Q: What is the target?

A: Phosphomevalonate kinase from Cladocera, the water fleas, or possibly one domain of it.

Q: Where does the minibinder sit? Here are the sequences.

Target: MNTNPKRIFCFSGKRKCGKDYVAEILHEELSSENSVIIRISAPIKQFWAAEKNLDYQQLLSNGAYKETYRVQMIEWSEEQRAKDPGFFCRAAVQIFHGDEHPIWIVSDLRRASDLEFFRNNYKDRVTTIRIAASESVRKQRGFNFTAGVDDVDSECGLDQVSDWDLIMNNDGEKSILKSGIQSLVNLGRNL

Starting binder: MTKEELRKKLKEIVDEANKKNFKTKEEAKEFFKKAFPDAKFESLKGGKSKGLILRIPENQLVINFKTKNGKILASTMEDIFKEALKD

Structure prediction before any mutation:
Amino acid sequence: MNTNPKRIFCFSGKRKCGKDYVAEILHEELSSENSVIIRISAPIKQFWAAEKNLDYQQLLSNGAYKETYRVQMIEWSEEQRAKDPGFFCRAAVQIFHGDEHPIWIVSDLRRASDLEFFRNNYKDRVTTIRIAASESVRKQRGFNFTAGVDDVDSECGLDQVSDWDLIMNNDGEKSILKSGIQSLVNLGRNL
Amino acid sequence: MTKEELRKKLKEIVDEANKKNFKTKEEAKEFFKKAFPDAKFESLKGGKSKGLILRIPENQLVINFKTKNGKILASTMEDIFKEALKD
């Protein structure tokens, strides 16, 4: 189904850590012709929008609408993952046209089974990045701890992972962040 | 029209669209707008269309687009999930 990508960048991090910012910069630097951002959550939200007639744009938001359905979507997705742990990873690759791009930027790695899917199927082509930011910096960016969101597996499921290929600290020093991003850009350009 | 009937109609129109060999997402979008004139259309993500959301009273349908070999391919959610299954 999917072609043989040459590099997969998998980003993980807590809410408001800046992982989307870093992923977007990487995508811009590697160009949209060579790279694609893939969100594993997209097939879940698209299915629920279509099946339950939900407003897709509001499901993408961080508001009350998404929270109304969050538990149900998580439960449904866990049932599907129990049957086929790689299902949503493969569906997301389809939705975002992974077969047309040699570089994949997975921007929302959250589950151990999703990490295992990429590592088992693509091995040394996978580069894993954890974006870290202090709680104080995340609060400045609008983080408010929410029970049922920040204490469940979708946010904590990778906390025990210690073998990240790169840990990037996003506590406001742009030169440090820029150096880390440049190293990823160099990997993407030296395929 | 029931949700099931709309899904069947969408699948038929998607299959027809894929036979047209559209070169741009704009051409594909216009084809779907003509096929569903009473629907409201939204882009699935951002300013560069990766597909469409169709809002027809009391129903919502999703079409994904991709480019392969210079041609636009459209997929329903059923198509995507079928391809994602392992045999």

A: On a mostly helical surface, where the target's Phe47, Phe87, Ala91 and Ile95 are bordered by polar Gln46, Asn53, Asp55 and His97. Every structure and binding effect here comes from computer modelling, with nothing measured.

Q: What does p.Phe81Met do? Phe81, in the binder's third helix, rests against target Pro43, Phe47, Phe87 and Ala91.

A: It brings a large predicted loss, and the mutant has no reliable placement. Flexible methionine may fill this hydrophobic patch less well than a rigid ring.

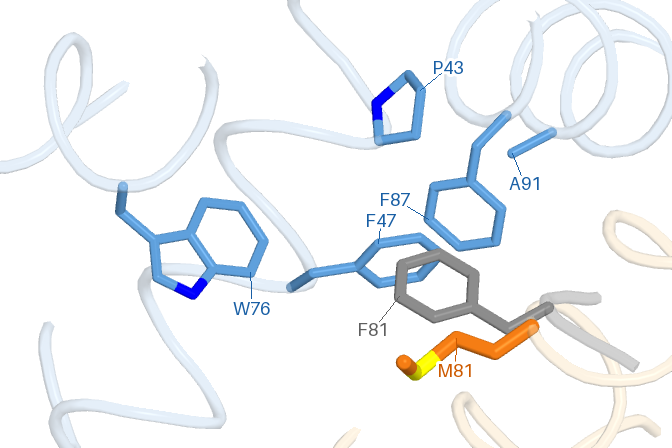
Binder mutation p.Phe81Met near target Pro43, Phe47 and Phe87, with the old side chain gray, the new one orange and target residues blue. Dashes in these pictures mark polar contacts in a single prediction; the text follows the consensus of the predictions, so the two can differ.

Q: And p.Arg55Gln? Arg55, on the binder's second strand, forms a salt bridge with target Asp55.

A: A loss is predicted. Neutral glutamine makes no lasting contact, so the missing charge pair probably matters here.

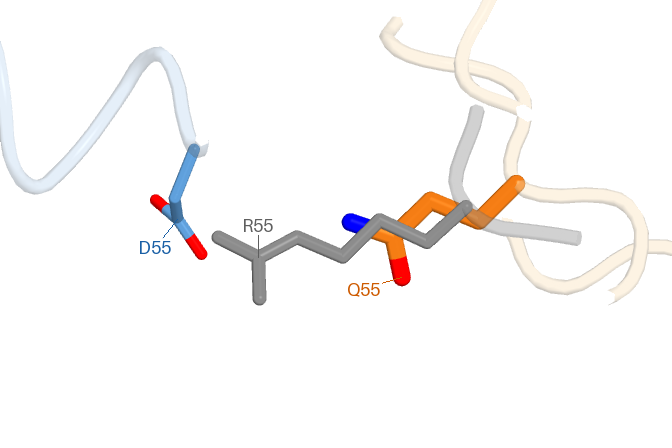
Binder mutation p.Arg55Gln beside target Asp55.

Q: What about p.Lys50Thr + p.Gln60Val? The binder's loop residue Lys50 grazes target Val36 and His97. Gln60, on its third strand, hydrogen-bonds to target Ala49, Asn53 and Leu54.

A: The pair gives a predicted gain and becomes the current lead. Thr50 settles against His97, while Val60 lies on target Ala49, Ala50 and Asn53, keeping the backbone bond to Asn53. Strand-friendly valine may suit those small nonpolar neighbors, but either mutation could be responsible.

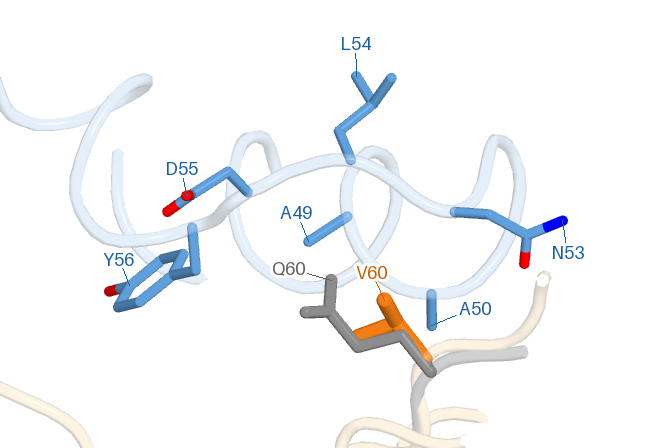
Binder mutation p.Gln60Val near target Ala49, Ala50 and Asn53.

Q: How does p.Lys66Phe + p.Ala84Lys fare? Binder Lys66, on the third strand, touches target His97. Ala84, in the third helix, nestles against target Phe87, Arg90 and Ala91.

A: Against the current lead, it is a predicted loss. Phe66 still touches His97, but Lys84 gives up Ala91 and the backbone bond to Arg90, and puts a positive charge near that arginine. Repulsion plausibly contributes, although binder Arg55 also loses its salt bridge.

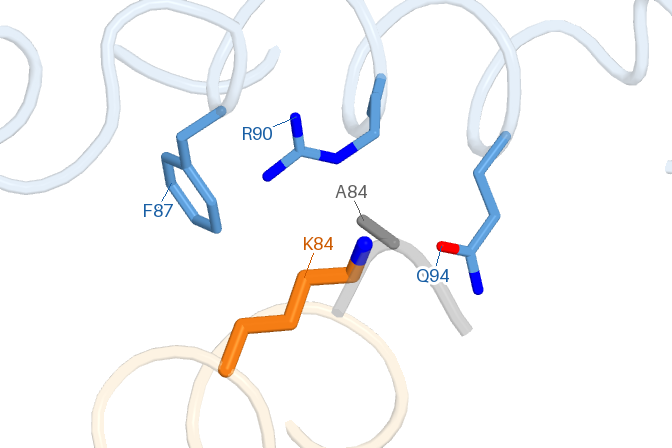
Binder mutation p.Ala84Lys near target Phe87 and Arg90, with the old binder overlaid on the new pose.

Q: And p.Thr50Ile + p.Arg55Asn? Binder Thr50 contacts target His97, and Arg55 pairs with target Asp55.

A: The predicted loss is large. Ile50 shifts to target Ile95 and Phe96, while Asn55 finds no steady partner. Losing the charge may hurt, as with glutamine, but the loop mutation could share the blame.

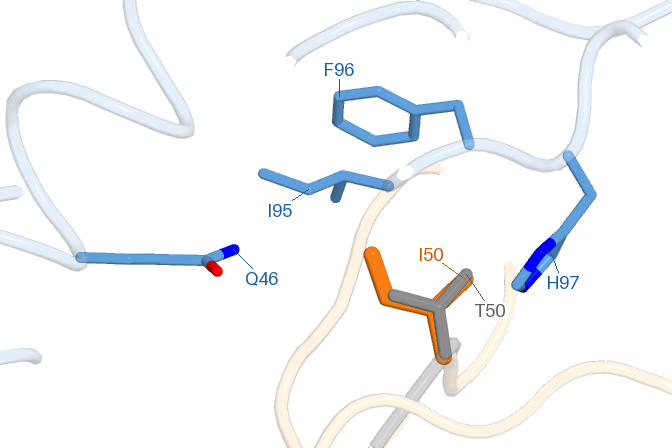
Binder mutation p.Thr50Ile near target Ile95, Phe96 and His97.

Q: What follows from p.Asn64Ser + p.Glu83Phe? Asn64, on the binder's third strand, hydrogen-bonds to target Gln46 and touches Ile95. Its helical Glu83 leans on target Gln94.

A: A large predicted loss. Ser64 only brushes His97, Phe83 finds nothing beyond Gln94, and the Arg55 salt bridge disappears. Serine may be too short to reach Gln46, though its effect is not isolated.

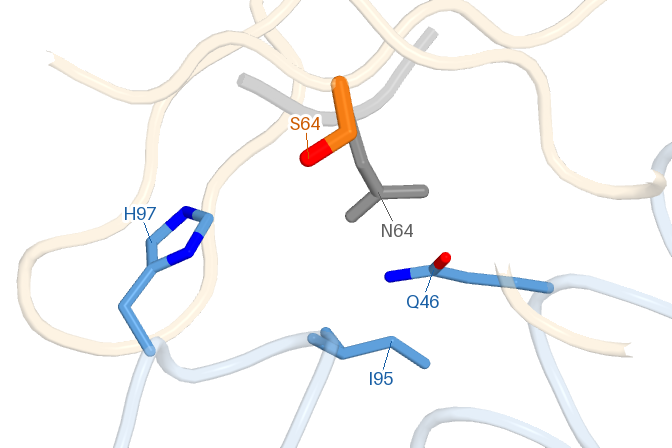
Binder mutation p.Asn64Ser near target Gln46, Ile95 and His97.

Q: What of p.Phe81Met on the current lead? Here binder Phe81 touches target Trp76 as well as Pro43, Phe47, Phe87 and Ala91.

A: It comes out as a predicted loss. Met81 keeps only Phe47 and Phe87, which suggests that reduced coverage of the patch is costly when nothing makes up for it.

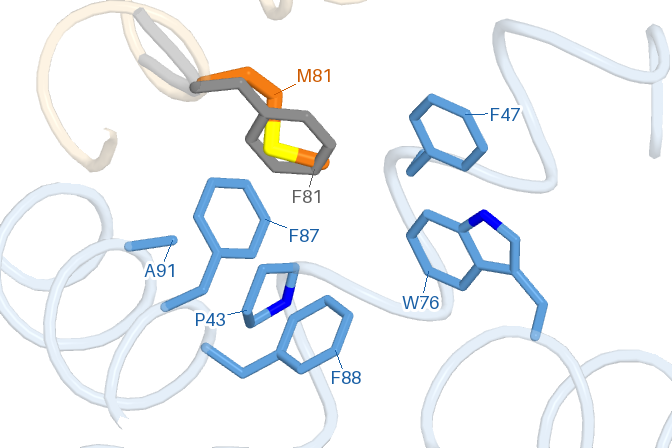
Binder mutation p.Phe81Met near target Phe47, Trp76 and Phe87.

Q: And p.Asn64Tyr + p.Phe81Val? Binder Asn64 meets target Gln46 and Ile95, while Phe81 covers that same hydrophobic patch.

A: This mutant shows a predicted gain and takes over as the current lead. Val81 retains only Phe47 and Phe87, but Tyr64 keeps the Gln46 hydrogen bond and lies against Gln46, Phe47 and Ile95. The new ring may compensate for the one removed, though neither mutation is seen alone. Binder Lys66 now forms salt bridges with target Asp99 and Glu100, while Arg55 trades its own for a bond to the target's Leu54 backbone.

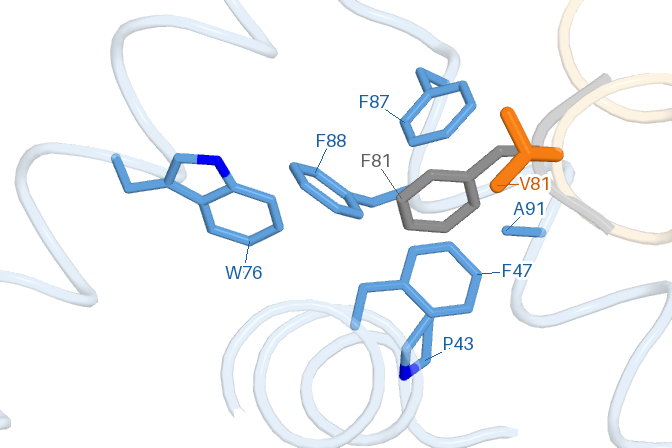
Binder mutation p.Phe81Val near target Phe47, Trp76 and Phe87.

Q: What happens with p.Met77Lys? Met77, in the binder's third helix, lies against target Phe47 and Ala50.

A: The model predicts a large loss and cannot settle on a pose. Burying a charge against these nonpolar residues is the likely cost.

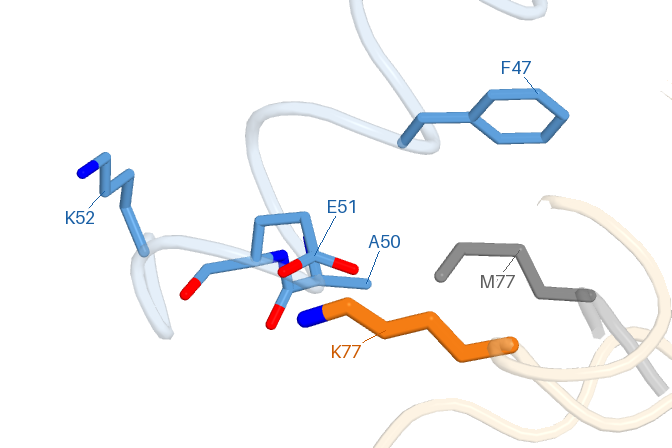
Binder mutation p.Met77Lys near target Phe47 and Ala50, with the mutant overlaid on the earlier pose.

Q: How about p.Val60Trp + p.Lys66Phe? Binder Val60 sits against target Ala50 and Asn53. Lys66 touches target His97 and pairs with Asp99 and Glu100.

A: Together they cause a large predicted loss, leaving the placement uncertain. Tryptophan may be too bulky for valine's space, and phenylalanine cannot form salt bridges.

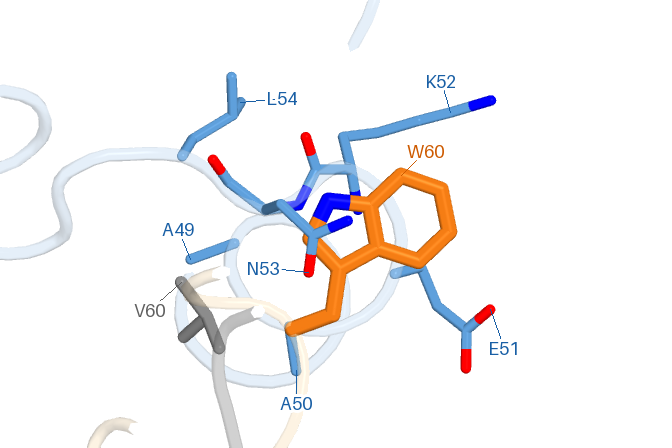
Binder mutation p.Val60Trp near target Ala50 and Asn53, with the mutant overlaid on the earlier pose.

Q: And p.Gly46Trp + p.Phe65Gln? The binder's loop residue Gly46 has no regular target partner, while Phe65, on the third strand, bonds through its backbone to target His97.

A: No dependable pose emerges, and the predicted loss is large. The contacts do not explain it, since glutamine could make the same backbone bond. The loop may need glycine's flexibility, or Phe65 may support the fold.

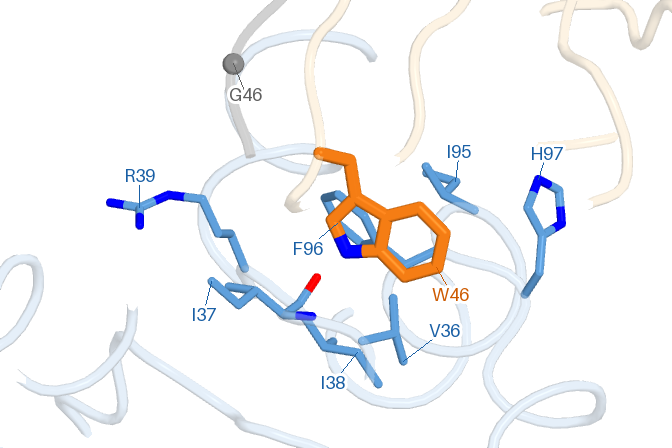
Binder mutation p.Gly46Trp near target Val36, Phe96 and His97, with the mutant overlaid on the earlier pose.

Q: What does p.Ser49Asn do? Ser49, in a binder loop, touches target Phe96.

A: It yields a predicted gain, making this the current lead. Asn49 reaches both Ile95 and Phe96, and neighboring binder Lys48 picks up target Val36 and Phe96. The slightly longer side chain may seat the loop more closely.

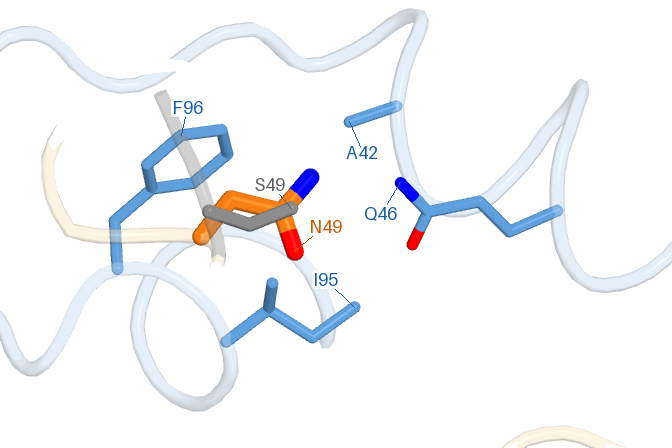
Binder mutation p.Ser49Asn near target Ile95 and Phe96.

Q: What about p.Tyr64Val + p.Leu85Phe? Binder Tyr64 engages target Gln46, Phe47 and Ile95, and Leu85, in the third helix, touches target Phe87.

A: The result is a large predicted loss, without a trustworthy pose. Valine lacks tyrosine's reach and hydrogen-bonding group, and Phe85 might also crowd Phe87.

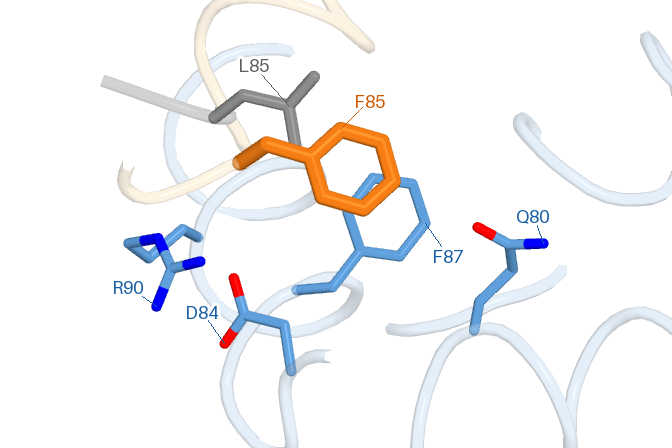
Binder mutation p.Leu85Phe near target Phe87 and Arg90.

Q: And p.Glu42Gln + p.Lys48Pro? Glu42, on the binder's first strand, lies near the like-charged target Asp55. Its loop residue Lys48 contacts target Val36 and Phe96 and hydrogen-bonds to His97 and His101.

A: A large loss is predicted, and the binder's position becomes unclear. Proline removes the long side chain and constrains the backbone, which probably outweighs any relief of repulsion by Gln42.

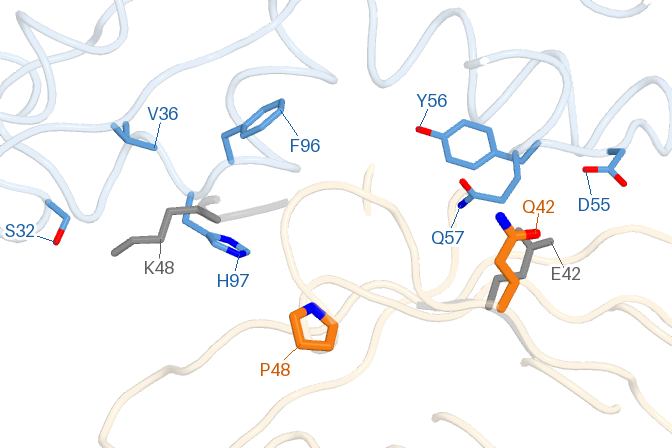
Binder mutations p.Glu42Gln + p.Lys48Pro near target Val36, Asp55 and Phe96, with the mutant overlaid on the earlier pose.

Q: How does p.Ile53Phe fare? Ile53, on the binder's second strand, rests on target Tyr56.

A: It registers a predicted loss. Phe53 keeps Tyr56 and adds target Gln46 and Ala49, while binder Met77 slips off target Ala50. The ring may nudge the interface out of position, but the contacts give no firm explanation.

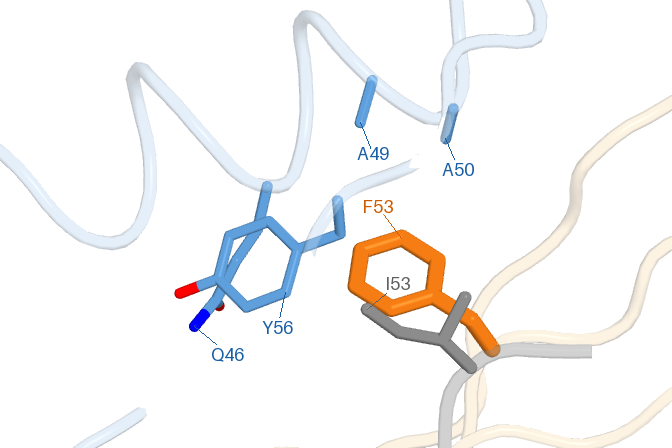
Binder mutation p.Ile53Phe near target Gln46, Ala49 and Tyr56.

Q: Which design is best overall?

A: The one carrying p.Ser49Asn + p.Lys50Thr + p.Gln60Val + p.Asn64Tyr + p.Phe81Val, a large predicted gain over the start with a confidently modelled interface.

Its sequence: MTKEELRKKLKEIVDEANKKNFKTKEEAKEFFKKAFPDAKFESLKGGKNTGLILRIPENVLVIYFKTKNGKILASTMEDIVKEALKD

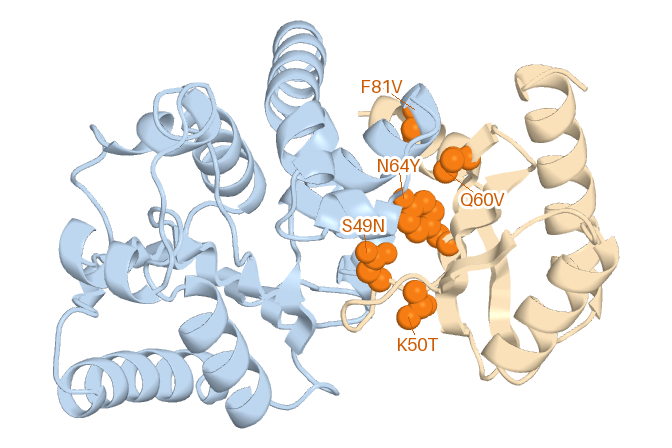
The final complex, with the target pale blue, the binder pale orange and side chains that differ from the start as orange spheres.

Q: So what does this target want from a binder?

A: The predictions favor nonpolar cover for the target's Phe47, Phe87, Ala91 and Ile95, supplied by binder Met77, Ile80, Val81, Ala84 and Leu85. Tyr64 adds a ring and a hydrogen bond to target Gln46, and valine at 81 is favored only in its company.

Around that core, they favor compact binder Val60 against target Ala50 and Asn53, Ile53 against Tyr56, and a loop with Lys48, Asn49 and Thr50 near Phe96 and His97. Binder Lys66 suits target Glu100, and Arg55 is preferred to glutamine, although its salt bridge is absent from the best design.

They disfavor lysine at binder position 77, methionine at 81 and phenylalanine at 53. Less certainly, since these come from paired mutations, they argue against positive charge at 84, short side chains at 64, aromatic rings at 46, 60 or 66, and proline at 48.